Reading a nanobody interface with a UBN2_2 domain protein

This site poses a problem of mixed chemistry. Acidic and basic side chains lie close together among hydrophobic ones, across helices and loops, so a binder residue that pairs with one charge may be repelled by the next. The target is a UBN2_2 domain-containing protein from Pentapetalae, possibly one domain of it, and the binder is a nanobody. Every structure and binding outcome here is computed, with nothing measured.

Target sequence: MLFYLTTLNLSRFLIENAPTLSVGESDVQAFSAVDAWKHSDYLCRNYIMNSLHDSFYSVYQGFKTAKELWKSLDRKYKSEDAGAKKFLVERFLDFKMVDSRTIMGQVQEFQVLLHEIQAEGMVLNESFQVVVVIEKLPPGWKDFKNYLKHKRKEMTMEDLVVELQIEEDNKNSGNISSFLLLLR

Starting nanobody: QVQLQESGGGLVQAGGSLRLSCAASERTISDYNMGWFRQGPGKEREFAAAIGRRFGRTYYADSVKGRFTISRDNDKNTVYLQMNSLKPDDTAVYYCAAAVNLRTRYGLLPEDVDYWGQGTQVTVSS

Numbering is sequential along each chain, rather than by an antibody scheme. Mutations are always in the binder, and each design is built on and compared with the baseline, the best design so far.

The first design combines R103N, E111Y and D114Y in CDR3, and predicted binding is reduced. The original side chains form salt bridges with target E109, R45 and R101, respectively. All three replacements are neutral, and the model finds no convincing pose. Lost charge pairing is a plausible cause, though no single mutation can be blamed.

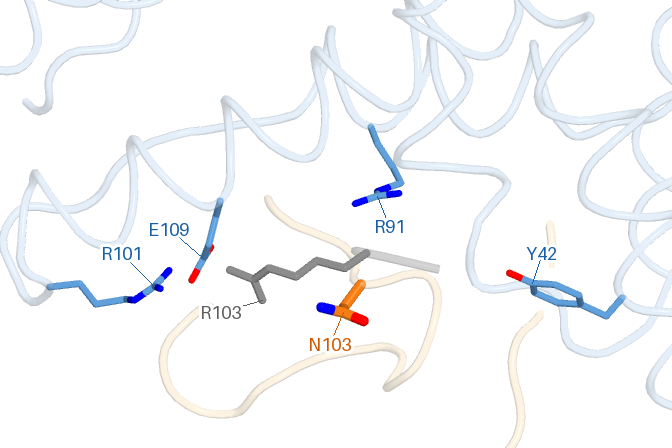
R103N with target Y42, R101 and E109, showing the old side chain in gray, the new one in orange and target residues in blue. The close-ups each come from a single predicted structure, whose polar contacts are dashed; some don't hold up in repeat predictions, and the text doesn't count them.

R105L, Y106W and D112F, also in CDR3, score below the baseline. Binder R105 pairs with target D81 and rests against A84 and F87, Y106 lies against target Y57, and D112 hydrogen-bonds to target Y42. The hydrophobic replacements give up two charges, and the binder cannot be placed reliably.

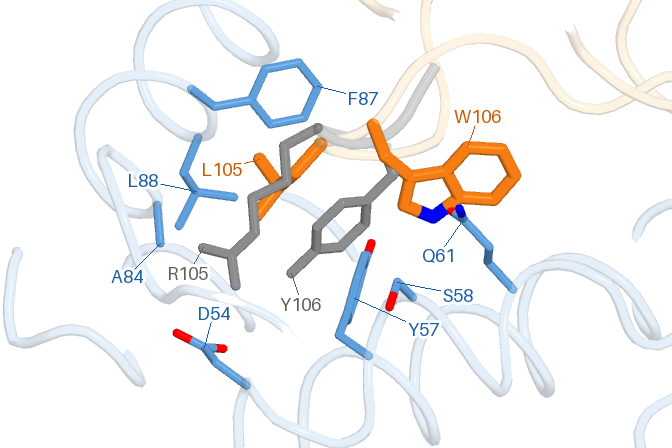
R105L and Y106W overlaid on the baseline pose, with target Y57, A84 and F87.

R103P, Y106S and D114E are expected to reduce affinity, and leave the pose uncertain. Proline cannot replace the salt bridge to target E109, serine lacks the ring that meets target Y57, and glutamate lengthens the acid facing target R101. Any of these could contribute.

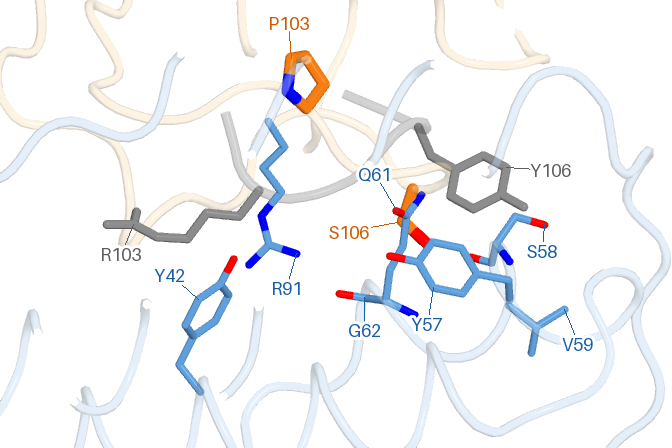
R103P and Y106S overlaid on the baseline pose, with target Y42 and Y57.

With R53Y and R57Q in CDR2 and Y106D in CDR3, predicted binding is essentially unchanged. The arginines' salt bridges to target D94 and E90 give way to packing, tyrosine against D94 and K96 and glutamine against E90. D106 finds no lasting partner. As the pose shifts, binder D31 gains a backbone hydrogen bond with target K96, and Y59 meets target F87. These gains, with relief from like charges at target K96 and K86, may offset the losses.

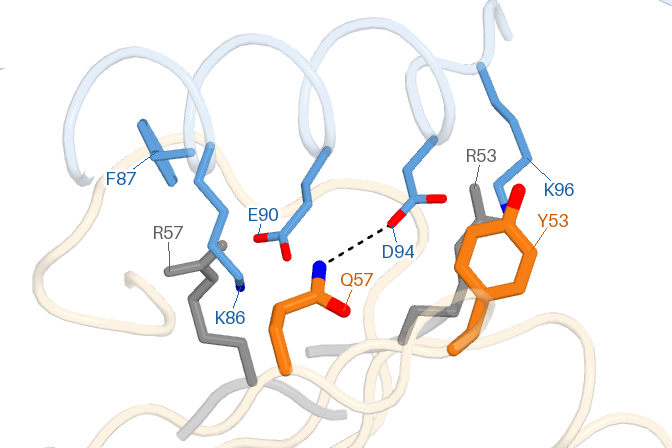
R53Y and R57Q with target K86, E90, D94 and K96.

R54G in CDR2 and R105Y in CDR3 score about level with the baseline. Glycine trades a salt bridge with target D94 for a backbone hydrogen bond, while tyrosine gives up target D81 and lies against K76 and F87. In the shifted pose, binder R57 and Y59 reach target F87, L102 leaves it, and R53 loses its bridge to D94. Neither mutated arginine appears indispensable.

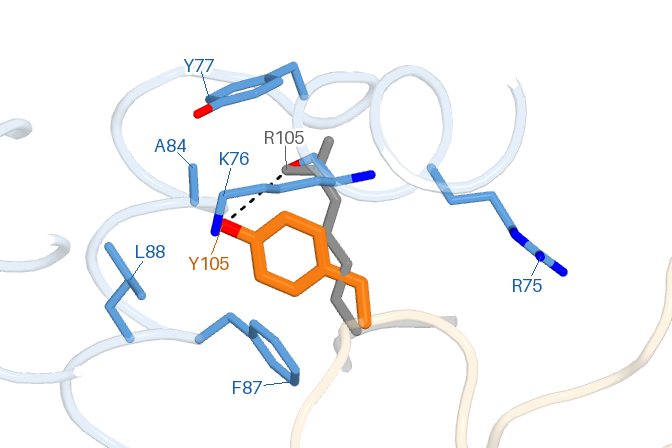
R105Y with target K76, A84 and F87, the old binder overlaid on the new pose.

R103Y alone is less likely to bind, by the model, which gives no dependable pose. The arginine touches target Y42 and pairs with E109, despite the nearby positive charge of target R101. This single mutation suggests that the pairing is worth more than the repulsion costs.

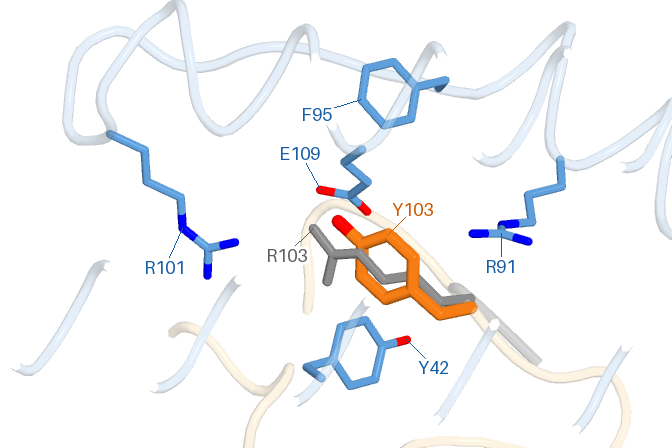
R103Y overlaid on the baseline pose, with target Y42, R101 and E109.

R57F is inferior by the score, and its placement is unresolved. It removes the salt bridge to target E90. Since glutamine was tolerated here alongside other mutations, the position may need a flexible polar side chain more than a charge.

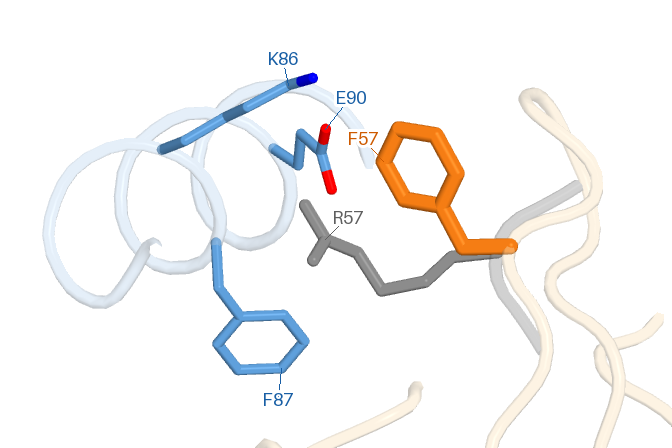
R57F overlaid on the baseline pose, with target K86, F87 and E90.

For V100G and L102Y in CDR3, predicted binding is reduced. The valine sits against target K96 and V98, and the leucine against F87. Glycine removes a packing side chain and tyrosine adds bulk, so either might explain why no clear pose emerges.

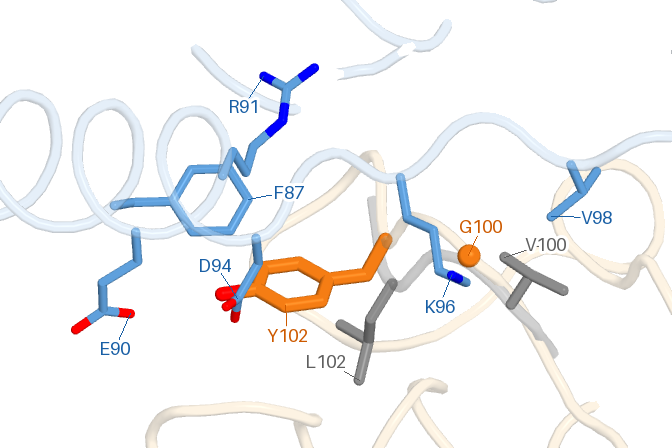
L102Y and V100G with target F87, K96 and V98.

N101R, R103Y and D112Y score below the baseline, without a trustworthy pose. Binder N101 hydrogen-bonds to the backbone of target K96, while the other two positions serve target E109 and Y42. R103Y is unfavorable by itself, so little can be learned about its companions.

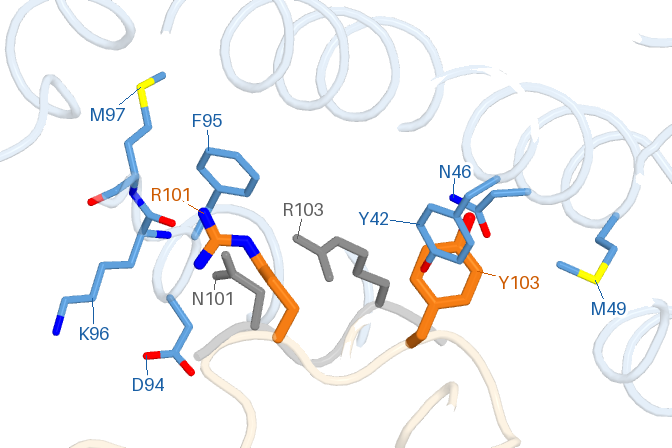
R103Y and N101R overlaid on the baseline pose, with target Y42, F95 and K96.

L102I is expected to enhance affinity, and becomes the baseline. Leucine packs against target F87, whereas isoleucine only grazes F87 and R91. The pose shifts, bringing binder R57 and Y59 against F87 and R53 against target D94. Branching nearer the backbone may let the loops settle differently, with the benefit arising at other positions.

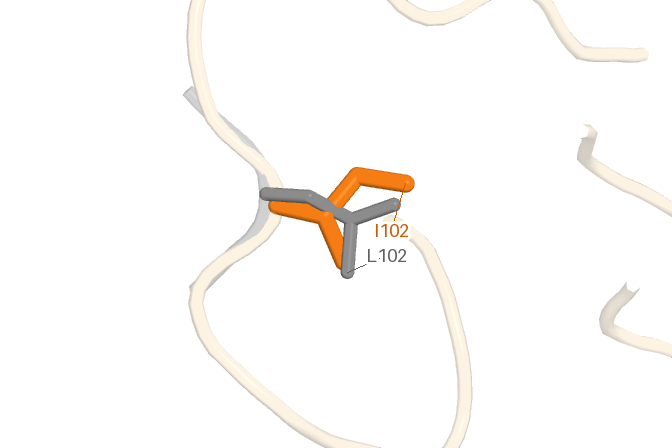
L102I with the old binder overlaid on the new pose and no target residue near enough to draw.

With R57Y, N101V and T104L, predicted binding is greatly reduced, and the model cannot settle on a pose. Binder R57 now serves both target F87 and E90, N101 touches F95 while bonding to the K96 backbone, and T104 skims F87. Valine has no hydrogen-bonding side chain, and an aromatic at 57 has already scored poorly, so several losses may add up.

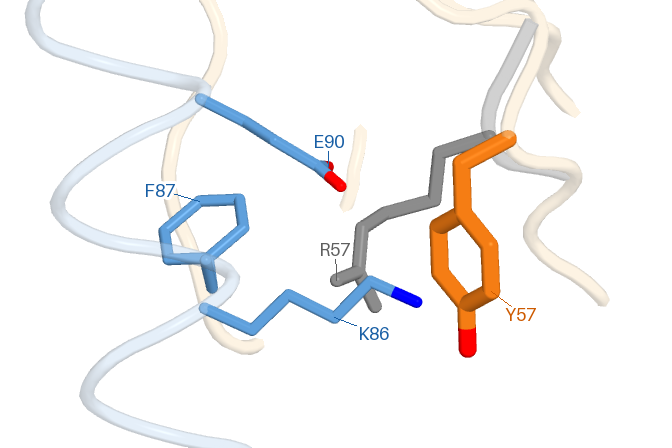
R57Y overlaid on the baseline pose, with target K86, F87 and E90.

V100E scores below the baseline. Glutamate keeps valine's contacts with target K96 and V98 and adds a salt bridge to K96, while the pose shifts. The contacts do not explain the decline, though partly burying a charge may cost more than the bridge returns.

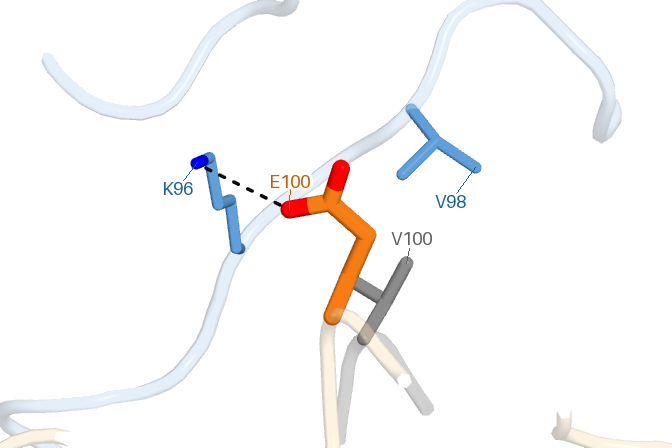
V100E with target K96 and V98.

N33H in CDR1 with T104S in CDR3 is superior by the score, and both are carried forward. Histidine packs against target D94, which asparagine scarcely reaches, while serine brushes F87 as threonine did. Binder R105 gains a salt bridge to target E80, and Y106 meets target F56 and K76. A closer fit may explain the gain, but neither mutation is isolated.

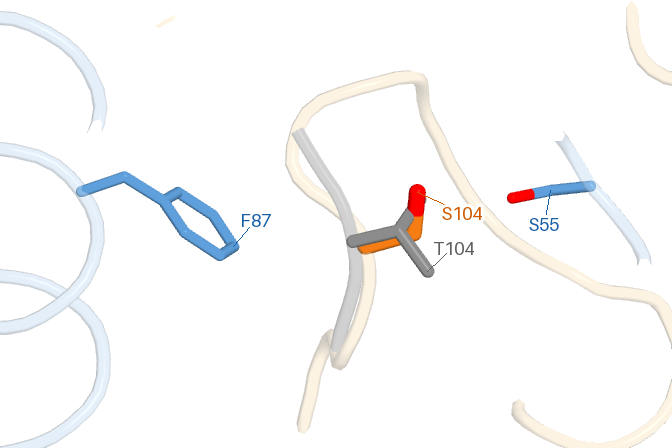
T104S with target S55 and F87, the old binder overlaid on the new pose.

R53K leaves predicted binding about the same, and the baseline stays. Lysine keeps the packing and backbone hydrogen bond with target D94, but loses both the salt bridge and the repulsion from K96, which may cancel. The contacts just gained by binder R105 and Y106 also disappear.

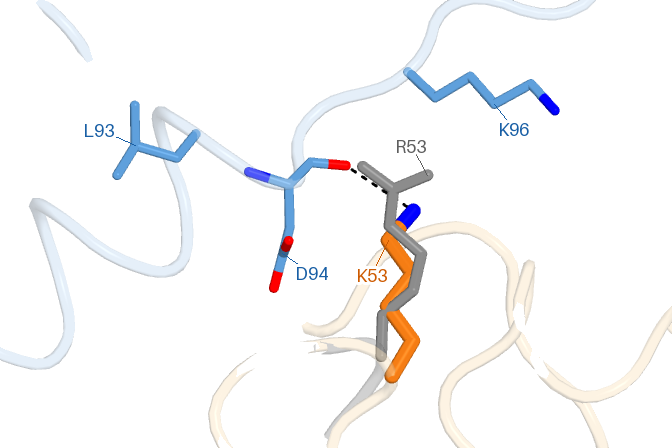
R53K with target L93, D94 and K96.

R57G, N101Q and S104P score far below the baseline, with no credible pose. Glycine removes the side chain spanning target F87 and E90, glutamine lengthens the amide facing F95 and K96, and proline constrains the loop beside F87. Their effects cannot be separated.

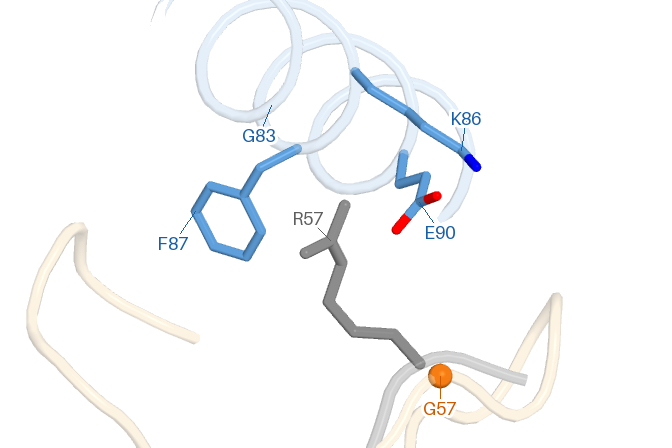
R57G overlaid on the baseline pose, with target F87 and E90.

I29L in CDR1, with R54S and R105Y, is more likely to bind, by the model, and becomes the baseline. Position 29 has no persistent target contact before or after. Serine hydrogen-bonds to target D94, replacing arginine's salt bridge there and its bond to the L93 backbone. Tyrosine keeps target F87 but gives up E80 and A84. Binder Y106 also leaves target F56, and L109 leaves target H53. The contacts offer no clear reason for the gain, although shedding two positive charges near a lysine-rich surface might help.

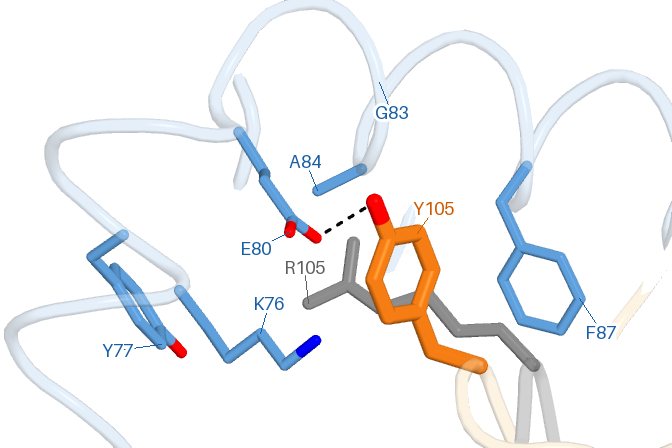
R105Y with target E80, A84 and F87.

This last design is the best overall, carrying I29L, N33H, R54S, L102I, T104S and R105Y. It scores far above the start, with moderate confidence in its predicted interface.

Final nanobody: QVQLQESGGGLVQAGGSLRLSCAASERTLSDYHMGWFRQGPGKEREFAAAIGRSFGRTYYADSVKGRFTISRDNDKNTVYLQMNSLKPDDTAVYYCAAAVNIRSYYGLLPEDVDYWGQGTQVTVSS

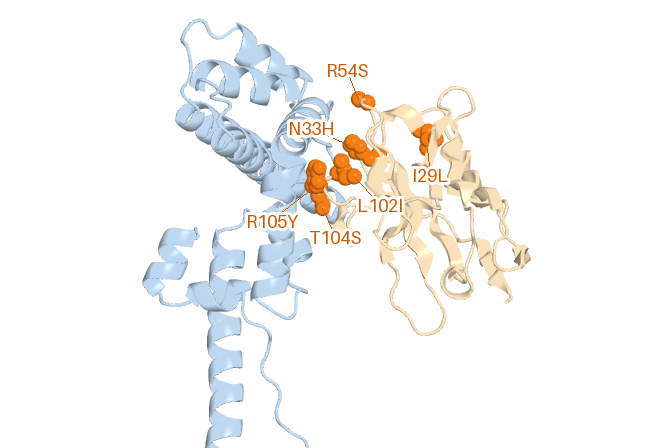
The final complex, with the target pale blue, the binder pale orange and mutated side chains as orange spheres.

The predictions favor a binder that surrounds target F87 and D94. F87 is covered by binder R57, Y59 and Y105, with isoleucine preferred to leucine at nearby 102. D94 is met by H33, R53, S54 and F55, and seems to accept packing and hydrogen bonds in place of salt bridges. Binder 57 suits a long polar side chain toward target E90, and 103 an arginine toward E109. A compact hydrophobic residue at 100 suits target K96 and V98. N101, bonded to the K96 backbone, and D114, paired with target R101, are sensible to keep, though neither was changed alone. The predictions argue against aromatics at binder 57 and 103, against glutamate at 100, and against assuming that an extra salt bridge improves a design.